# Side-chain changes in a minibinder against a Bacillota AAA-type ATPase domain

A lone arginine sits among the hydrophobic, polar and acidic residues that form the binding site on the target, an ATPase AAA-type core domain-containing protein from Bacillota. The binder is a 90-residue miniprotein. All structures and outcomes described here are predictions from a model, and none has been checked by experiment.

Target sequence: MSIYKDIQDAFILLPSKYYKLILLVGPIGSGKTQILKKISSDYNYDYINLNLKLSEKLINIPFEERCYYVDDFMEEILSQSKTDVTILDNIEILFAPHLKIDPLKMLKNMSKYKKIITSWGGSYINGILTYAEPGYPEYRRYKKDDLDIIVINVEGGR

Starting binder sequence: FSNKILKVKIYRLSENSLAFETDDGTKYLVTPDGWKQVDEIPESEEKELLETLEMNEKTLIILAEHASAPLLLRGIDGEMLREIVKALQQ

Folding the sequences together gives this model.
Amino acid sequence: MSIYKDIQDAFILLPSKYYKLILLVGPIGSGKTQILKKISSDYNYDYINLNLKLSEKLINIPFEERCYYVDDFMEEILSQSKTDVTILDNIEILFAPHLKIDPLKMLKNMSKYKKIITSWGGSYINGILTYAEPGYPEYRRYKKDDLDIIVINVEGGR
Amino acid sequence: FSNKILKVKIYRLSENSLAFETDDGTKYLVTPDGWKQVDEIPESEEKELLETLEMNEKTLIILAEHASAPLLLRGIDGEMLREIVKALQQ
């Protein structure tokens, strides 16, 4: 195994993609943050903890109005990155129901013009990307043919 | 926001809810829909103290917002809460 080799290969492929997005997929506690922080150090890429940065912007906005600002706040947060690739970790807040967004669609749109590697606290098995479990309001399921992005499992598999 | 340092007790009430109780008497309920200040914490048979932390009001509100993220909310424990507050205070 070399997750770092897979990520390095993905960085080489990334400029040719329409959506310049790499998802590093694995359950919470699977070592994604350690991997991303090492990438940040080794490549000198900016690292952003999204749960914290977006929460800081949302606390001043009434809950029912937050959905109108999320796109702008995300643009502002990403604009603070100066490096070729931006590392976006801890994205669970994007799935909050009151924000009323599709987190993967948002990330893909932002990756048209900025190279992004982000953690995804779900699963990618047999060509199916998921987040959470059926029955939860934040549950998401995507087929491989609908992704058009680079997906890397922390635990191996392509 | 007040700069006063609050002693905050953080409880799990259920799979999908936390309670924050401060030593100045304010109480907050945290769910996937966000957080809100409440007069009374709902009764819970499964009430469990996760952690007691010191923080100012701004940090408390950011923590409540952070902890409302649905998948995180279901899995958050005292160690995670402590690490989030530590990060906010850097």

Initially, binder helix 1 lies against target Asn51, Leu52, Ser55, Glu56 and Ile59 and reaches the arginine, Arg66. Binder helix 2 meets a second patch that includes target Ile28, Phe95, Tyr131 and Glu138. All mutations are in the binder. Each mutant is built on, and compared with, the best design so far, called the template.

## 1. Pro70Arg

When Pro70Arg is applied, binding is predicted to weaken, though with some doubt. Binder Pro70, at the start of helix 2, rests against target Phe95, Ala96 and Glu138, whereas arginine lies against target Glu92. The binder shifts and makes some new contacts, but its Leu71 leaves target Ile28 and Tyr131, and its Glu15 loses a hydrogen bond to target Tyr136. The template keeps proline.

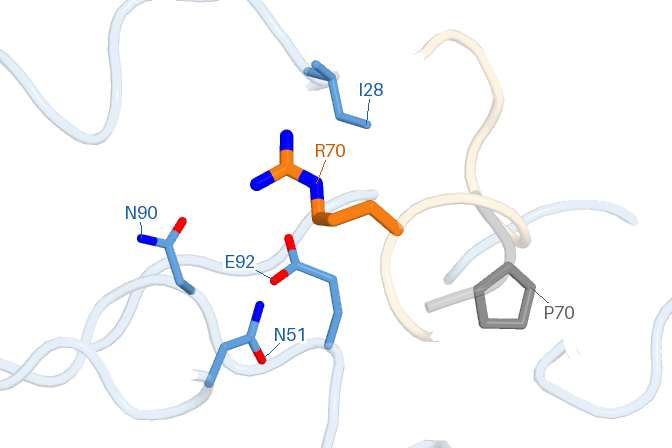
Pro70Arg near target Ile28, Asn51 and Glu92, with the old binder laid onto the new pose, the old side chain gray, the new one orange and target residues blue. Throughout, dashed lines are the polar contacts of just the one model drawn; some don't hold up in repeat predictions, and the text doesn't count them.

## 2. Glu65Asp/Leu71Val

The model says Glu65Asp/Leu71Val weakens the interface. In helix 1, the shorter aspartate keeps the salt bridge to target Arg66 but gives up glutamate's packing against target Ser55 and Ile59. In helix 2, valine retains target Tyr131 and touches Ala132 and Glu138, but no longer reaches Ile28. Either shortening could be responsible, and neither is carried forward.

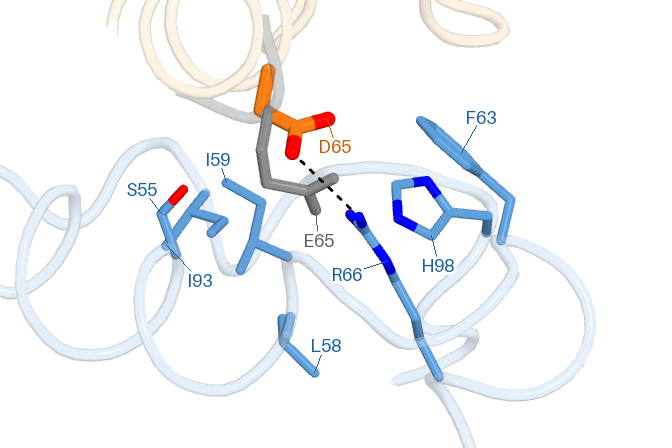
Glu65Asp with target Ser55, Ile59 and Arg66.

## 3. Leu71Val

Computationally, the binder carrying Leu71Val alone binds less favorably than the template. The model cannot place this mutant reliably, so valine's contacts are unknown. Leucine spans target Ile28 and Tyr131, and a shorter side chain that branches next to the backbone may suit both that gap and the helix less well. Leucine stays.

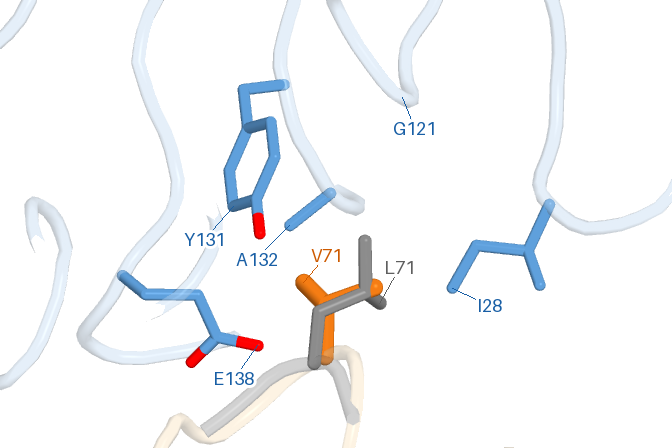
Leu71Val with target Ile28, Tyr131 and Ala132.

## 4. Glu65Ala/Pro70Ile

Scoring Glu65Ala/Pro70Ile suggests much poorer binding, and no dependable complex emerges. Alanine cannot form glutamate's salt bridge to target Arg66, while isoleucine replaces the compact ring that lies against target Phe95 and Ala96. The two effects cannot be separated, and the template is unchanged.

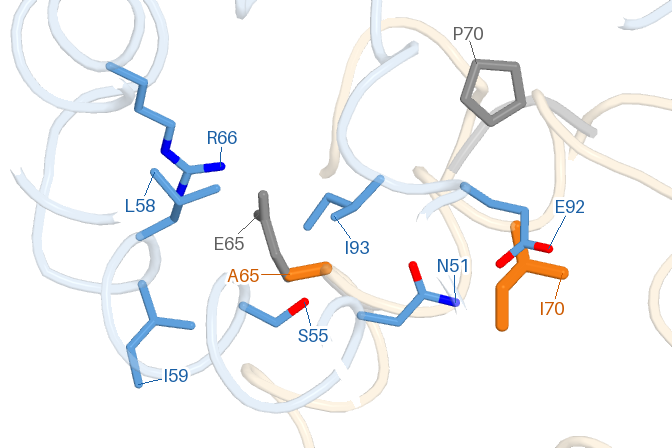
Glu65Ala/Pro70Ile laid onto the template's pose, near target Ile59, Arg66 and Glu92.

## 5. Phe1Arg

According to the structural model, Phe1Arg greatly decreases binding. The binder's N-terminal phenylalanine joins its Ile61, Ile62 and Glu65 around target Ile59. The mutant's placement is uncertain, but a charged group is plausibly a poor substitute for an aromatic ring over this hydrophobic side chain. Phenylalanine is retained.

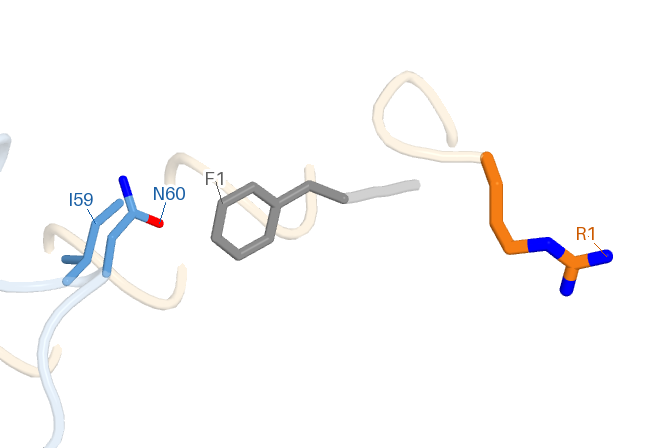
Phe1Arg laid onto the template's pose, beside target Ile59 and Asn60.

## 6. Pro70Tyr

When Pro70Tyr is applied, contact with the target is expected to weaken. No reliable binding arrangement is found for this mutant. Tyrosine may be too bulky for proline's place against target Phe95, Ala96 and Glu138, and it lacks the backbone restraint that proline gives the start of a helix. The mutation is dropped.

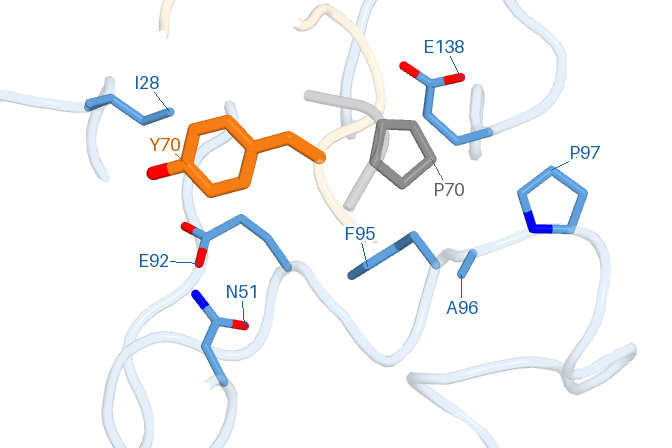
Pro70Tyr laid onto the template's pose, near target Phe95, Ala96 and Glu138.

## 7. His66Met

The model says His66Met greatly strengthens the interface. Both side chains extend from helix 1 to target Asn51 and Leu52, so the partners are unchanged. Flexible, nonpolar methionine probably fits the leucine better than a rigid, polar imidazole ring does. Elsewhere, binder Glu15 adds packing against target Tyr136. This mutant becomes the template.

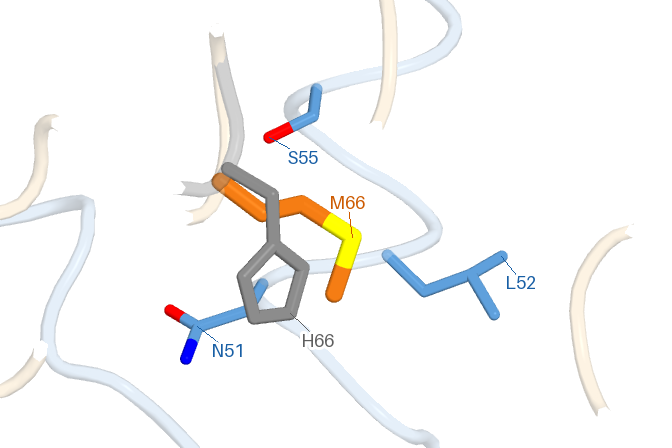
His66Met with target Asn51, Leu52 and Ser55.

## 8. Leu71Ile

Computationally, the Leu71Ile mutant binds far less favorably than the template. In the current template, leucine contacts target Ile28, Gly121, Tyr131 and Ala132. Isoleucine loses target Gly121 and Ala132 and picks up Glu92, which binder Leu72 no longer touches. Because the two side chains are isomers, the cost likely comes from shape, specifically the position of the branch. Leucine is kept.

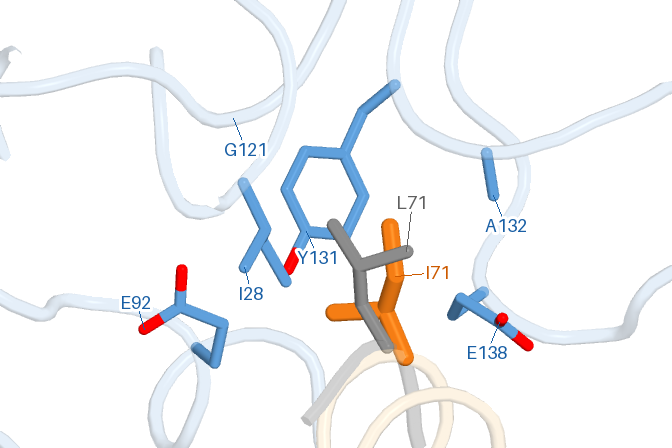
Leu71Ile among target Ile28, Glu92, Gly121, Tyr131 and Ala132.

## 9. Pro32Ile/Leu71Lys

Scoring Pro32Ile/Leu71Lys suggests essentially unchanged binding. Binder loop position 32 only grazes the target, at Pro97 before and at Pro97 and Pro137 after. Lysine preserves packing against target Ile28 and Tyr131, loses Ala132 and hydrogen bonds to the backbone of Gly121. Its aliphatic stem may stand in for leucine while the new bond offsets lost contacts, although it is not tested alone. Neither mutation is adopted.

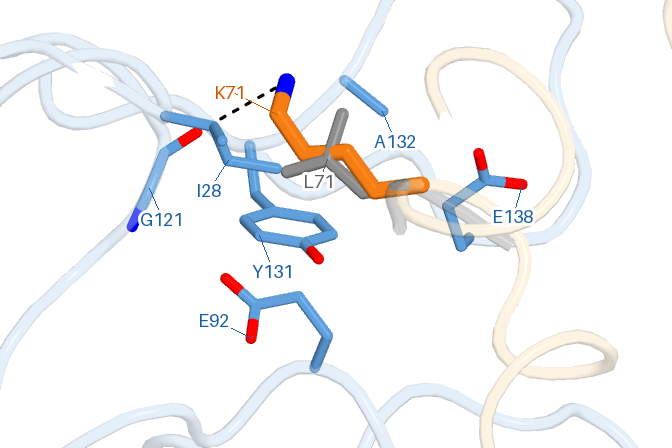
Leu71Lys with target Ile28, Gly121 and Tyr131.

## 10. Asp33Glu

According to the structural model, Asp33Glu increases binding. Aspartate in this binder loop makes no consistent contact, while the longer glutamate just brushes target Phe63 and His98. Binder Met66 also gains a backbone hydrogen bond with target Asn51. The direct contacts are marginal, so the benefit may come from a subtle change in how the binder sits. Asp33Glu joins His66Met in the template.

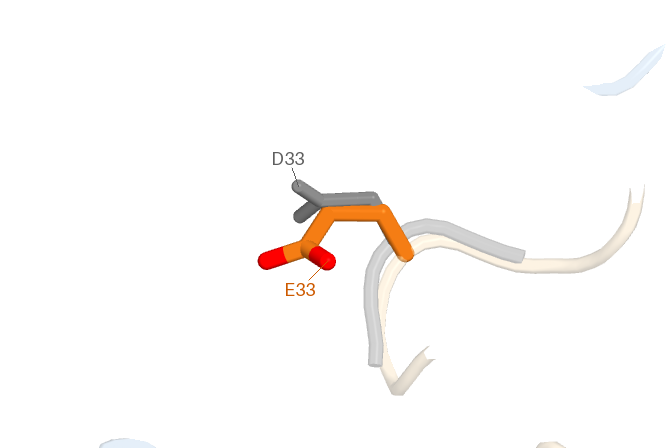
Asp33Glu, with no target residue near enough to be drawn.

## 11. Ile62Asn/Met66Ser

With Ile62Asn/Met66Ser applied, the modelled interface should weaken sharply. Binder Ile62 lies against target Glu56 and Ile59, which asparagine only skims. Serine still touches target Asn51, but the backbone hydrogen bond and the contact with target Leu52 are gone. Binder Trp35 also parts from target Phe63. Helix 1 appears to need its nonpolar surface, though each mutation's share is unknown. Both are discarded.

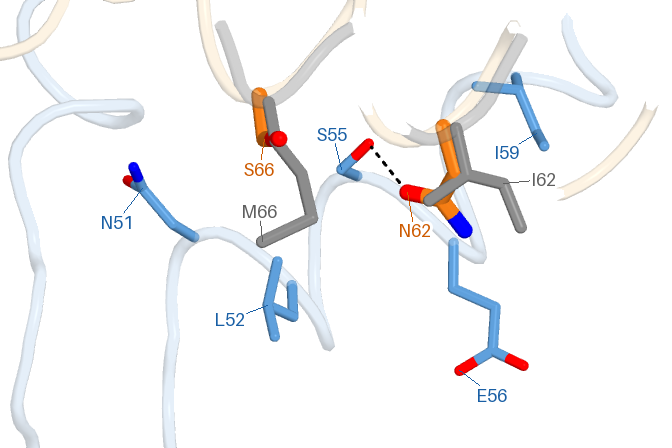
Ile62Asn/Met66Ser with target Asn51, Leu52, Glu56 and Ile59.

## 12. Glu33Phe

The model says Glu33Phe greatly weakens the interface. Phenylalanine finds no stable partner in place of glutamate's faint contacts with target Phe63 and His98, and the backbone hydrogen bond between binder Met66 and target Asn51 disappears. These small changes do not fully explain so large an effect. Glutamate stays.

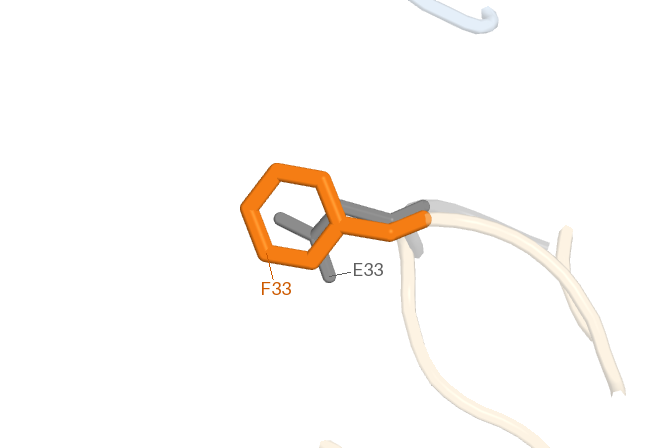
Glu33Phe, with no target residue within drawing distance.

## 13. Glu65Gln

Computationally, the binder carrying Glu65Gln binds comparably to the template. Glutamine has the same reach as glutamate, keeps the packing against target Ser55 and Ile59, and replaces the salt bridge to target Arg66 with a hydrogen bond. A negative charge therefore seems dispensable if length and a polar partner for the arginine are preserved. The template remains as it is.

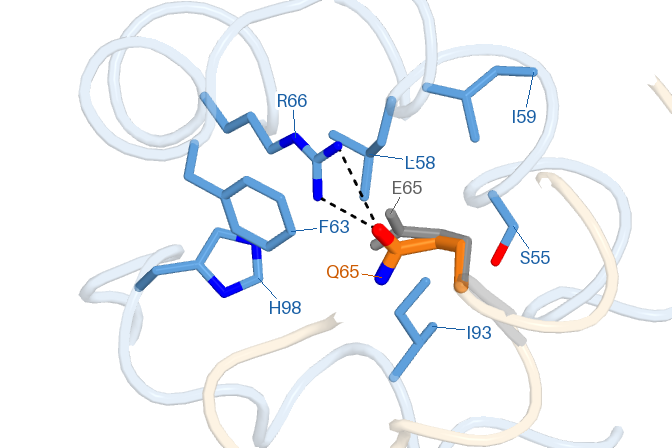
Glu65Gln with target Ser55, Ile59 and Arg66.

## 14. Glu33Leu/Pro70Phe

Scoring Glu33Leu/Pro70Phe suggests much poorer binding. The complex is too uncertain for new contacts to be assigned. The mutant loses both the loop glutamate near target His98 and the proline against target Phe95 and Ala96. Earlier single mutants suggest that either loss could contribute, and neither mutation is kept.

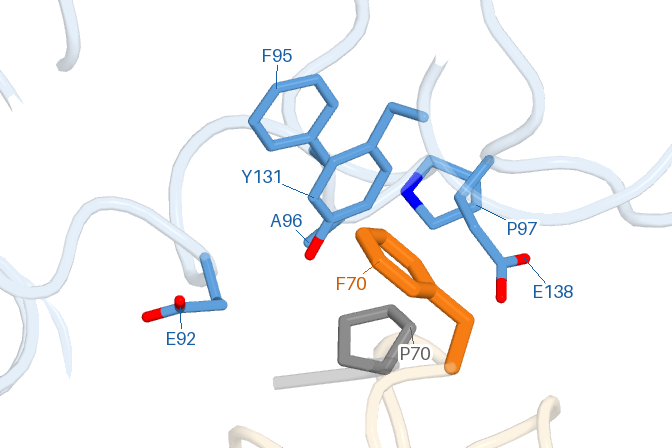
Pro70Phe with target Phe95, Ala96, Pro97 and Glu138.

## 15. Trp35Asp/Met66His

According to the structural model, Trp35Asp/Met66His strongly decreases binding. Tryptophan on binder strand 4 rests against target Phe63, whereas aspartate makes no lasting contact. Histidine still meets target Asn51 and Leu52, but without the backbone hydrogen bond. Reversing His66Met could account for much of the decline, so the value of the tryptophan is unresolved. The template is retained.

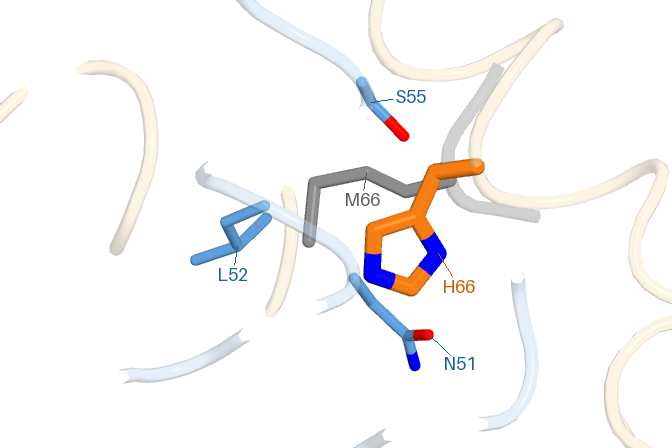
Met66His with target Asn51, Leu52 and Ser55.

## 16. Glu65Lys

When Glu65Lys is applied, contact with the target is predicted to weaken greatly. The model gives no trustworthy placement for this mutant. Lysine would bring a positive charge toward target Arg66 and, unlike glutamate or glutamine, cannot accept its hydrogen bonds, so repulsion is a likely cause. Glutamate is kept.

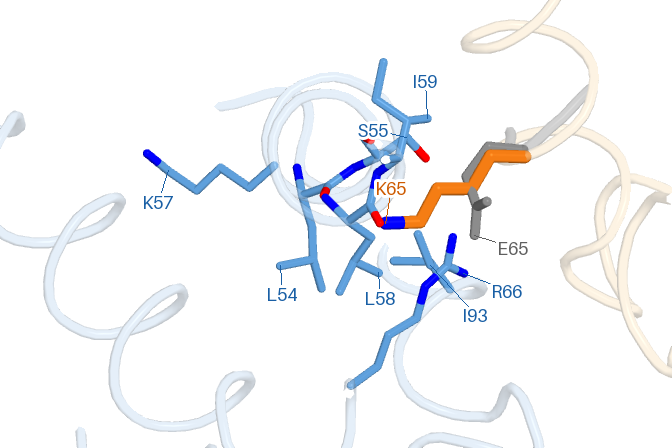
Glu65Lys laid onto the template's pose, near target Ser55, Ile59 and Arg66.

## 17. Ala87Glu/Leu88Ile

The model says Ala87Glu/Leu88Ile strengthens the interface. In helix 3, alanine scarcely reaches target Leu52, while glutamate lies against both Leu52 and Asn49 and hydrogen bonds to the latter. Isoleucine at position 88 keeps only a trace of leucine's contact with target Leu52, and binder Ile62 loses target Glu56. The contacts point to the glutamate, but no single mutant isolates it. Both mutations are carried forward.

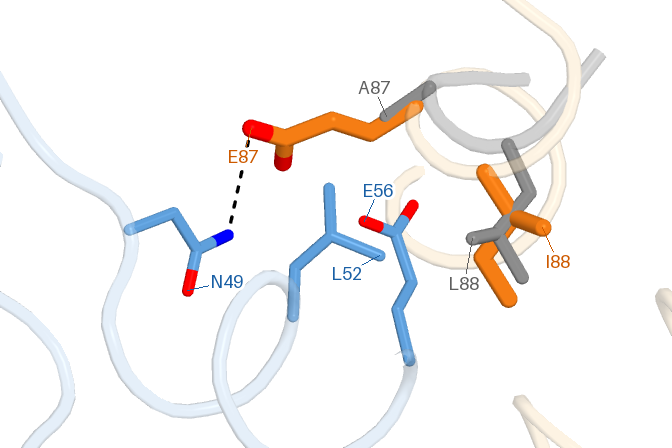
Ala87Glu/Leu88Ile with target Asn49, Leu52 and Glu56.

## The resulting design and the target's preferences

The best design of the series carries Asp33Glu/His66Met/Ala87Glu/Leu88Ile. It is predicted to bind far better than the starting binder, and its interface is modelled with confidence.

Final binder sequence: FSNKILKVKIYRLSENSLAFETDDGTKYLVTPEGWKQVDEIPESEEKELLETLEMNEKTLIILAEMASAPLLLRGIDGEMLREIVKEIQQ

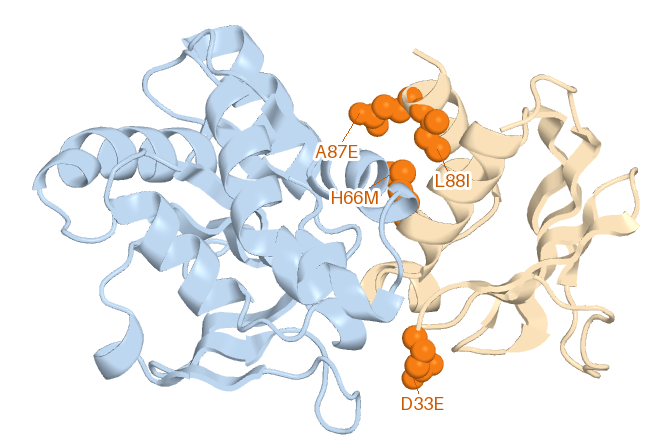
The final complex, with the target pale blue, the binder pale orange and side chains that differ from the start as orange spheres.

The predictions favor nonpolar cover for target Leu52 and Ile59, with binder Met66 on the former and Phe1, Ile61 and Ile62 around the latter. Binder position 65 does best with glutamate or glutamine, which can lie along target Ser55 and Ile59 while pairing with Arg66. On the second patch, proline is preferred at binder position 70 and leucine suits 71, where lysine is tolerated in a double mutant. Binder Glu15 and Arg74, neither of them varied, engage target Tyr136, and Arg74 also forms a salt bridge with target Glu138. At the edges, the model favors glutamate at binder position 33 and, together with Ile88, a glutamate at 87 that reaches target Asn49.

In the binder, the predictions argue against a positive charge at positions 1 and 65, bulky replacements for Pro70, valine or isoleucine at 71, phenylalanine at 33, and small polar residues at 62 and 66 together.